User: The target is an acyltransferase: MIQRIYSILYRITANLFPDSYCYVSFLGKSYHISIGLKYRRFLAKHIIKKCGKEVNIERHSHFGRNIVLGDYSGIGSRCHVPNGVVIGSHVMMGPEVVFYVRNHLFSRLDVPMCQQGFGEVKPIVIEDDVWIGRRVIILPGVTIGRGSVIGAGAVVAKDIPPYSVAVGNPCKVVRNRINNGI
The starting minibinder is: SHVERGRQAHKAAARQSVKEAIEAIQFPKKSKKLEKLKEETLDKIQKAKSVLEQQLIMMEFTLKVIDIAAN

Reply: All structures and binding outcomes here are computed predictions, not measurements.

User: Does Q55M favour or disfavour binding to the target?

Reply: It favours predicted binding, and this mutant becomes the parent sequence. Binder residue 55, in helix 3, lies against target Phe17 before and after, although binder Met58 loses that ring. Nonpolar methionine probably suits an aromatic neighbour better than glutamine's amide does.

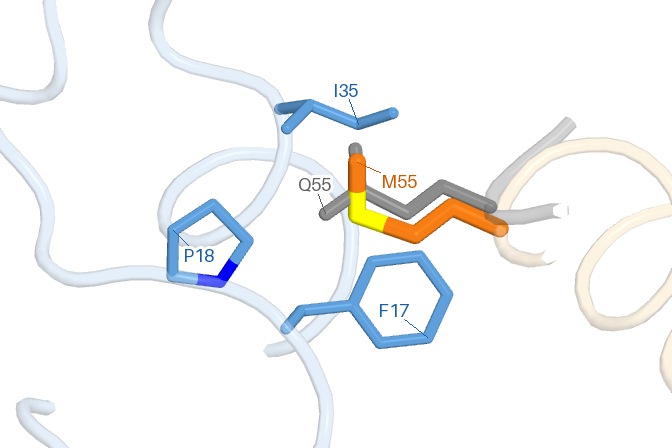
Q55M, with the old side chain gray, the new one orange, and target Phe17, Pro18 and Ile35 blue. The close-ups each come from a single predicted structure, whose polar contacts are dashed; some don't hold up in repeat predictions, and the text doesn't count them.

User: Does V65Y raise, lower or preserve binding?

Reply: It lowers predicted binding sharply. Binder Val65, in helix 3, rests on target Leu9, whereas the mutant has no reliable placement on the target. Tyrosine may be too bulky here.

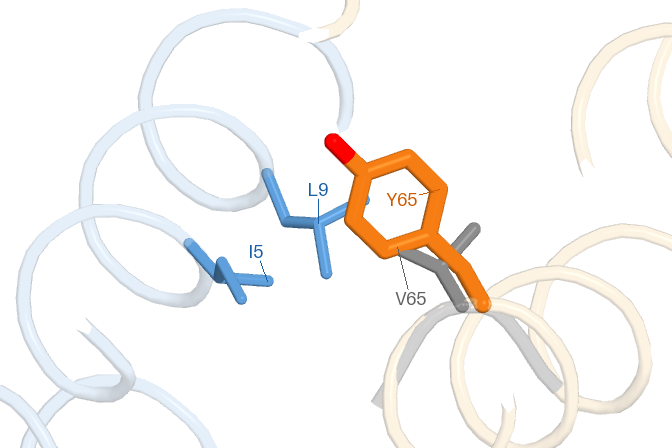
V65Y beside target Ile5 and Leu9.

User: Does M58Q undermine what the parent sequence already does well?

Reply: Yes, it is predicted to undermine it badly. Binder Met58, in helix 3, meets target Thr13, and with glutamine no convincing complex forms. Burying a polar amide there may be costly.

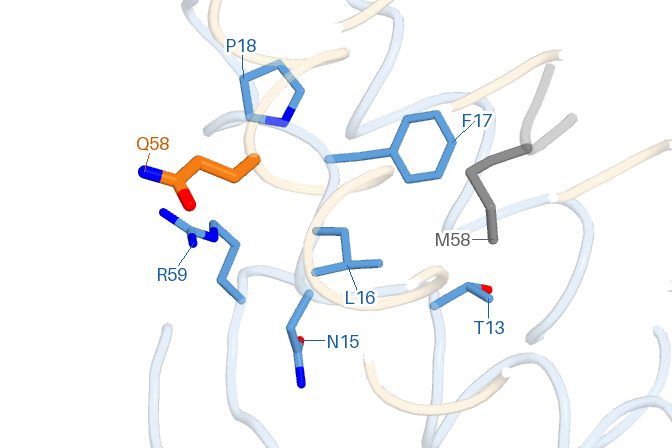
M58Q overlaid on the parent complex, near target Thr13, Leu16 and Phe17.

User: In terms of binding, is P28A an improvement or a regression?

Reply: A large predicted regression. Binder Pro28, in helix 2, sits against target Arg4, Ile5 and Ile8, while the mutant's position is uncertain. The proline ring may supply both contact surface and local backbone shape.

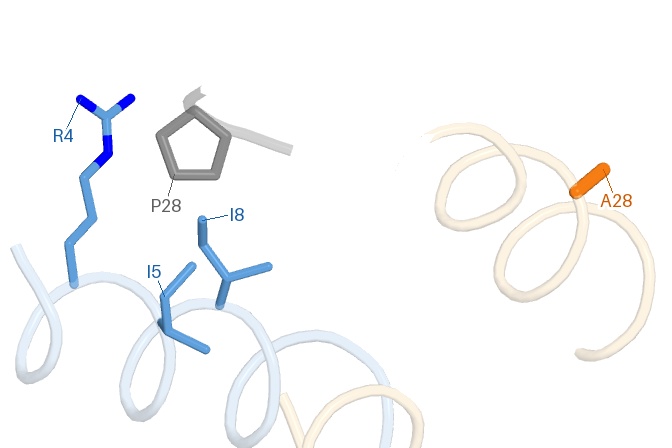
P28A overlaid on the parent complex, near target Arg4, Ile5 and Ile8.

User: Does A21W+M59N give better affinity than the parent sequence has?

Reply: No, much poorer predicted affinity, with no dependable binding mode. Binder Ala21 in helix 1 contacts target Ile12, and binder Met59 in helix 3 contacts target Phe17 and Tyr39. Tryptophan could crowd the first site, or asparagine strip packing from the second; their effects cannot be separated.

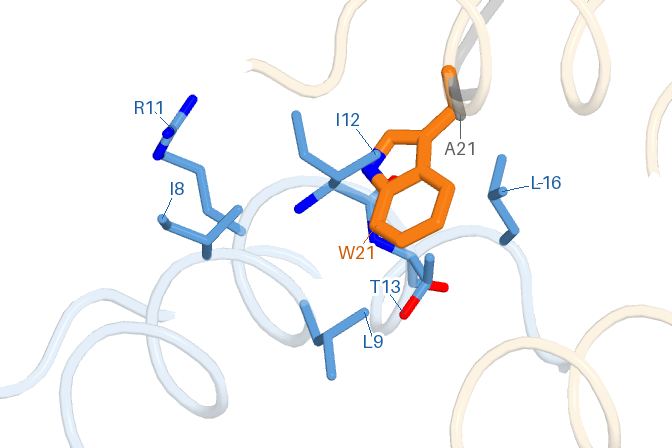
A21W overlaid on the parent complex, near target Ile8, Ile12 and Leu16.

User: Would you expect F61T to destabilise the complex?

Reply: Yes, strong destabilisation is expected, and the mutant finds no clear position. Binder Phe61, in helix 3, only grazes target Leu9, which hardly explains the loss. Its ring might support the binder's own fold.

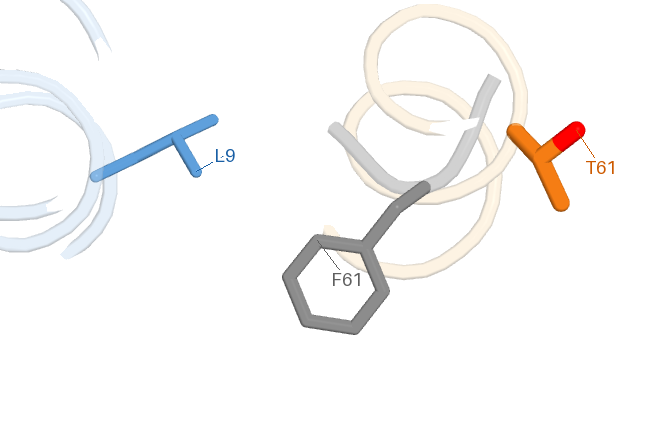
F61T beside target Leu9.

User: Comment on whether S17I+V18L favours or disfavours binding.

Reply: It strongly disfavours modelled binding. Binder Ser17 and Val18, in helix 1, only brush target Leu16, and the mutant cannot be placed reliably. Added bulk may be responsible, but neither mutation can be singled out.

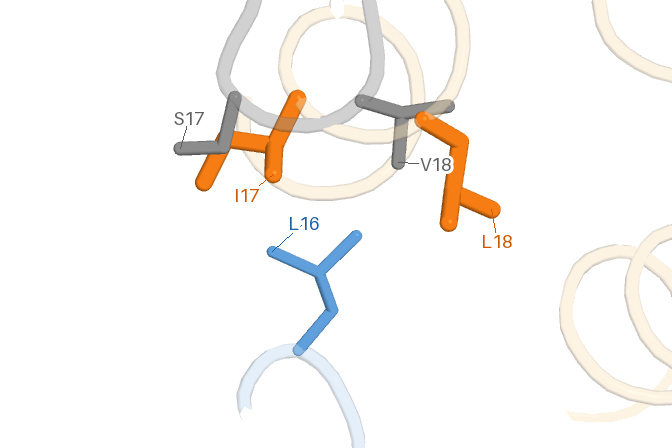
S17I+V18L beside target Leu16.

User: Indicate whether H10F raises, lowers or preserves binding.

Reply: It raises predicted binding greatly and joins the parent sequence. Neither side chain at this helix 1 position holds a steady target contact, so the benefit may be indirect. Binder Ala24 gains target Ile12 and binder Met58 regains target Phe17, while binder Pro28 leaves target Arg4 and Ile5.

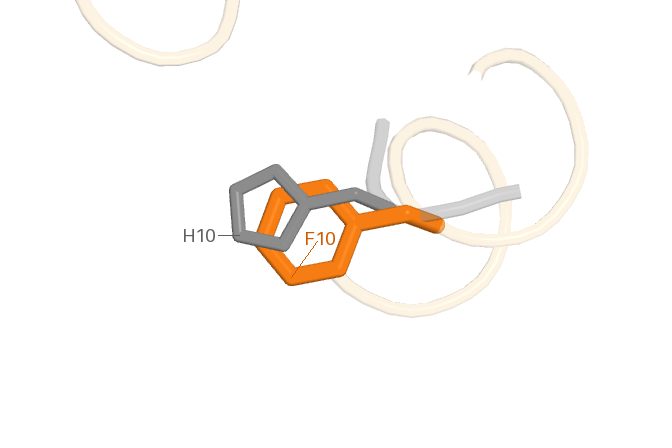
H10F, with no target residue close enough to draw.

User: Does S17V+K29E undermine the parent sequence's strengths?

Reply: No, it is predicted to build on them substantially, and both mutations are kept. Where binder Ser17 skims target Leu16, Val17 nestles against target Leu9 and Ile12. Binder residue 29, in helix 2, has no lasting target contact either way.

The binder also shifts: its Phe10, Gln16 and Glu20 gain target Leu16, Ile12 and Ile8, respectively. Its Ala24 and Ile25 leave target Ile12, and its Phe27 leaves target Ile5. Valine plausibly suits this aliphatic surface, but the credit belongs to the pair.

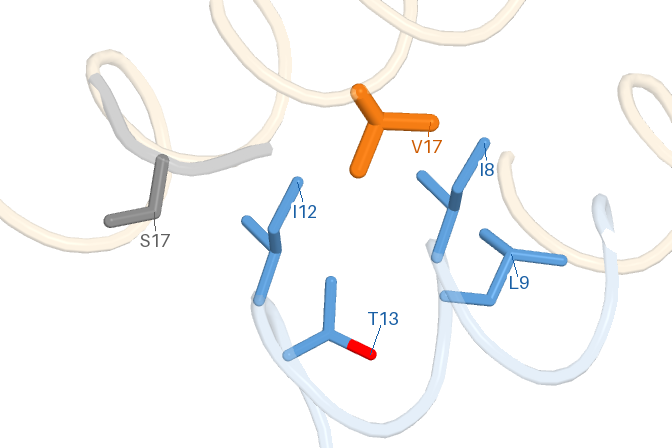
S17V, with the old binder overlaid on the new complex, near target Ile8, Leu9, Ile12 and Thr13.

User: Is the I25V mutant an improvement or a regression?

Reply: Neither; it is predicted to perform on par, so the parent sequence keeps Ile25. This helix 1 residue trades target Ile5 for Met1, and one nonpolar contact may compensate for the other.

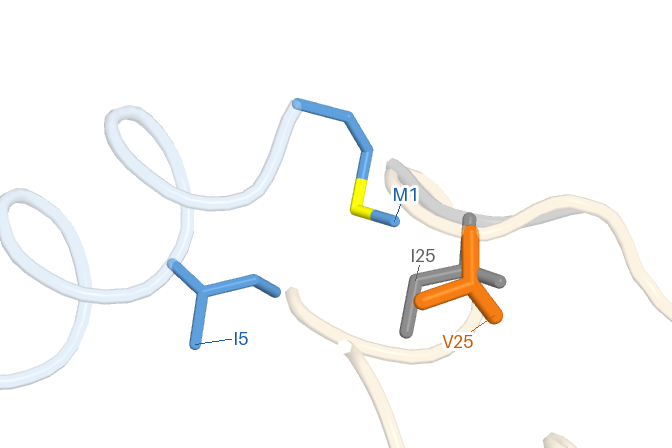
I25V beside target Met1 and Ile5.

User: Does T62W give this binder better affinity?

Reply: No, far poorer computed affinity. Binder Thr62, in helix 3, touches target Leu9 and Tyr39 and hydrogen-bonds to that tyrosine. Tryptophan yields no credible complex, probably because it removes the hydroxyl and overfills the site.

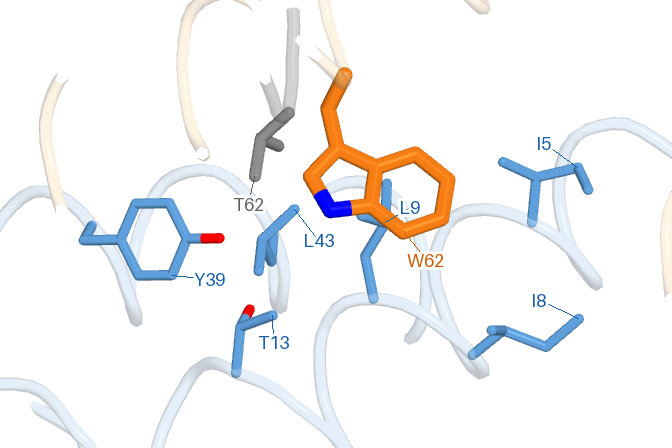
T62W overlaid on the parent complex, near target Leu9, Thr13, Tyr39 and Leu43.

User: Would you expect A24N+A69E to destabilise the complex?

Reply: Yes, severe destabilisation is predicted, with no settled arrangement. Binder Ala24 in helix 1 lightly touches target Met1, Arg4, Ile5 and Ile8, while binder Ala69 in helix 3 rests on target Ile5. Larger polar groups may suit this mostly oily patch poorly, though either mutation could be responsible.

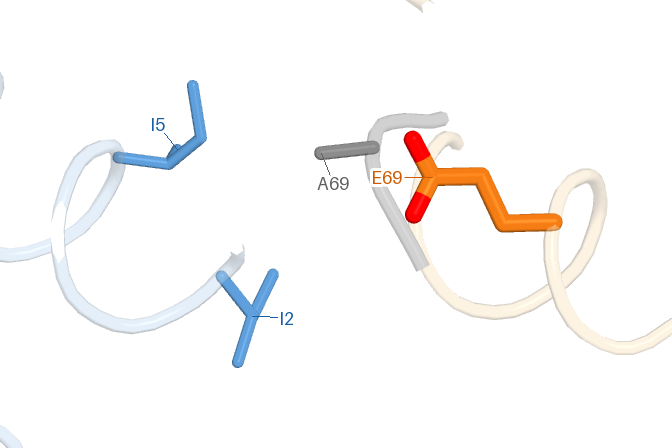
A69E overlaid on the parent complex, near target Ile2 and Ile5.

User: Does A13M+T62M favour or disfavour binding?

Reply: It disfavours predicted binding. In helix 1, binder Ala13 grazes target Ile12, Thr13 and Leu16; Met13 grazes only the last. Binder Met62 reaches target Tyr39, Phe42 and Leu43 but gives up Leu9 and the hydrogen bond. Contacts also rearrange along helix 1, so the lost bond is only one possible cause.

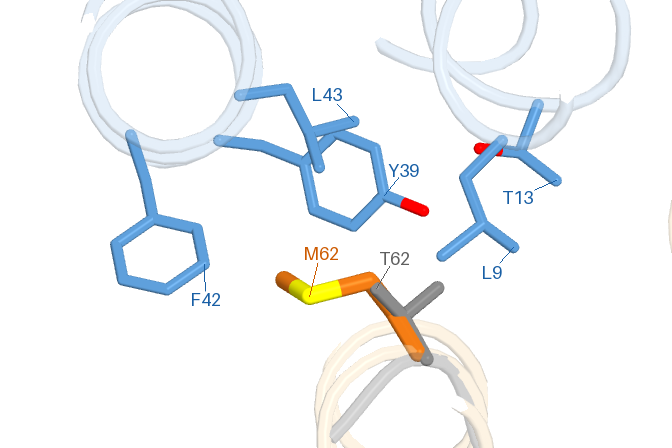
T62M among target Leu9, Tyr39, Phe42 and Leu43.

User: Does M55Q+T62A raise, lower or preserve binding?

Reply: It lowers computed binding. Binder Gln55 keeps target Phe17 and Ile35 but loses Pro18. Binder Ala62 still touches target Tyr39, without the hydrogen bond or the Leu9 contact. Either thinned site could account for the decline.

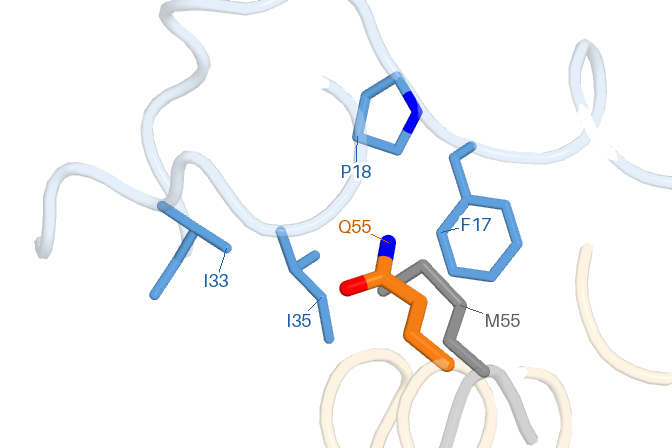
M55Q beside target Phe17, Pro18, Ile33 and Ile35.

User: Does V17Y undermine what the parent sequence does well?

Reply: Yes, the predictions say it does. Binder Tyr17 keeps target Ile12 but exchanges Leu9 for Thr13 and Leu16. Binder Glu20 moves from target Ile8 to Ile12 and loses its salt bridge to target Arg11. The large ring seems to displace helix 1, and the new contacts apparently do not compensate.

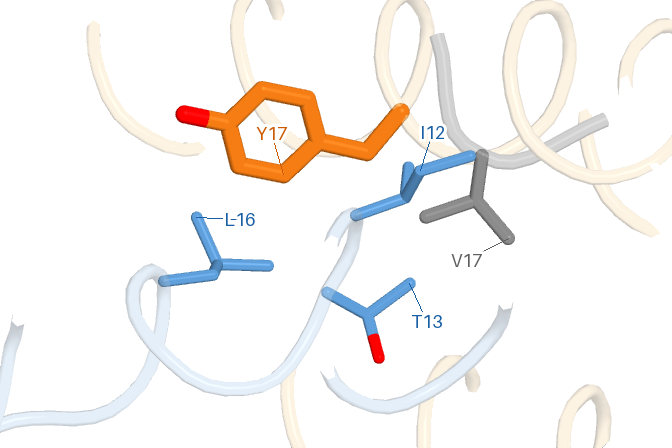
V17Y, with the old binder overlaid on the new complex, near target Ile12, Thr13 and Leu16.

User: For binding, is V17K+M58K an improvement or a regression?

Reply: A steep predicted regression, leaving no trustworthy complex. Binder Val17 covers target Leu9 and Ile12, and binder Met58 meets target Phe17. Burying charge against these nonpolar residues is probably costly, though each lysine's share is unknown.

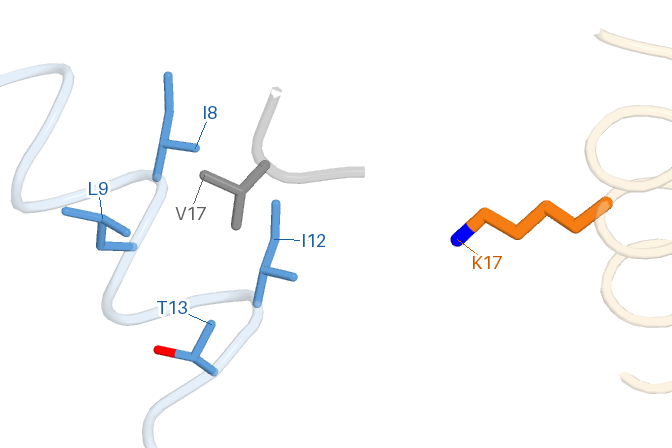
V17K overlaid on the parent complex, near target Ile8, Leu9, Ile12 and Thr13.

User: Does V65L give better affinity than the parent sequence has?

Reply: No, poorer predicted affinity. Binder Val65 brushes target Ile5 and Leu9; Leu65 brushes only the latter. Despite gains elsewhere, binder Gln16, Val17 and Glu20 lose target Ile12, Leu9 and Ile8, respectively. Together with V65Y, this suggests little room for a larger side chain.

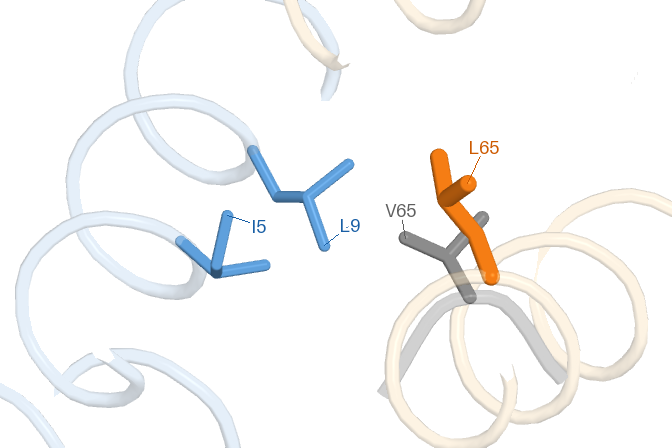
V65L beside target Ile5 and Leu9.

User: Would you expect T62A alone to destabilise the complex?

Reply: Yes, the modelled complex is likely destabilised. Binder Ala62 retains target Leu9 and Tyr39 but loses the hydrogen bond, and helix 1 sheds the same contacts as with V65L. Since tryptophan and methionine also lack the hydroxyl, threonine's bond to target Tyr39 probably matters.

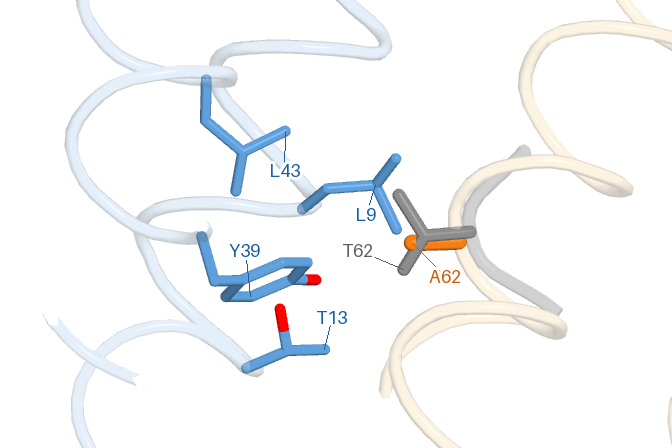
T62A among target Leu9, Thr13, Tyr39 and Leu43.

User: Which design comes out best overall?

Reply: The H10F+S17V+K29E+Q55M mutant, which has a confidently modelled interface and far better predicted binding than the start.

Its sequence is: SHVERGRQAFKAAARQVVKEAIEAIQFPEKSKKLEKLKEETLDKIQKAKSVLEQMLIMMEFTLKVIDIAAN

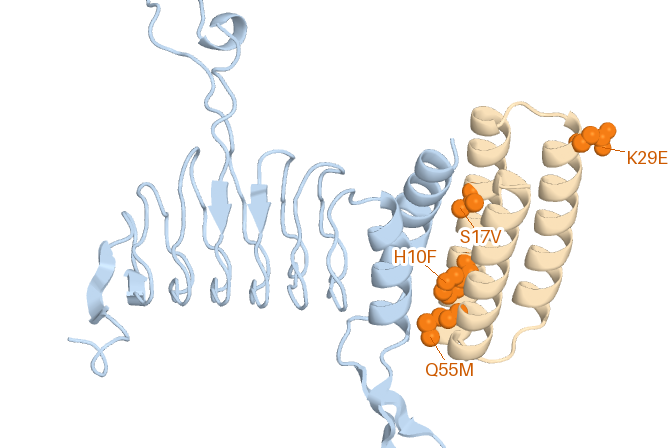
The whole final complex, with the target pale blue, the binder pale orange and the mutated side chains as orange spheres.

User: What does this target want from a binder?

Reply: The predictions favour a largely nonpolar face built from helices 1 and 3. On helix 3, binder Met55, Met58 and Met59 gather around target Phe17, with Met55 and Met59 also reaching target Ile35. Binder Leu63 and Ile66 cover target Phe42, and small Ala69 meets target Ile5. On helix 1, aromatic Phe10 lies against target Leu16 and Phe17, and compact Val17 against target Leu9 and Ile12. Binder position 25 accepts isoleucine or valine.

Polar contacts complete the face: binder Thr62 hydrogen-bonds to target Tyr39, and binder Glu20 forms a salt bridge with target Arg11.

On the binder, the predictions argue against bulky side chains at 17, 62 and 65, polar ones at 58, and losing the hydroxyl at 62. They also favour keeping Pro28 and Phe61. Charge at 17 or 69 looks unfavourable too, although that evidence comes only from paired mutations.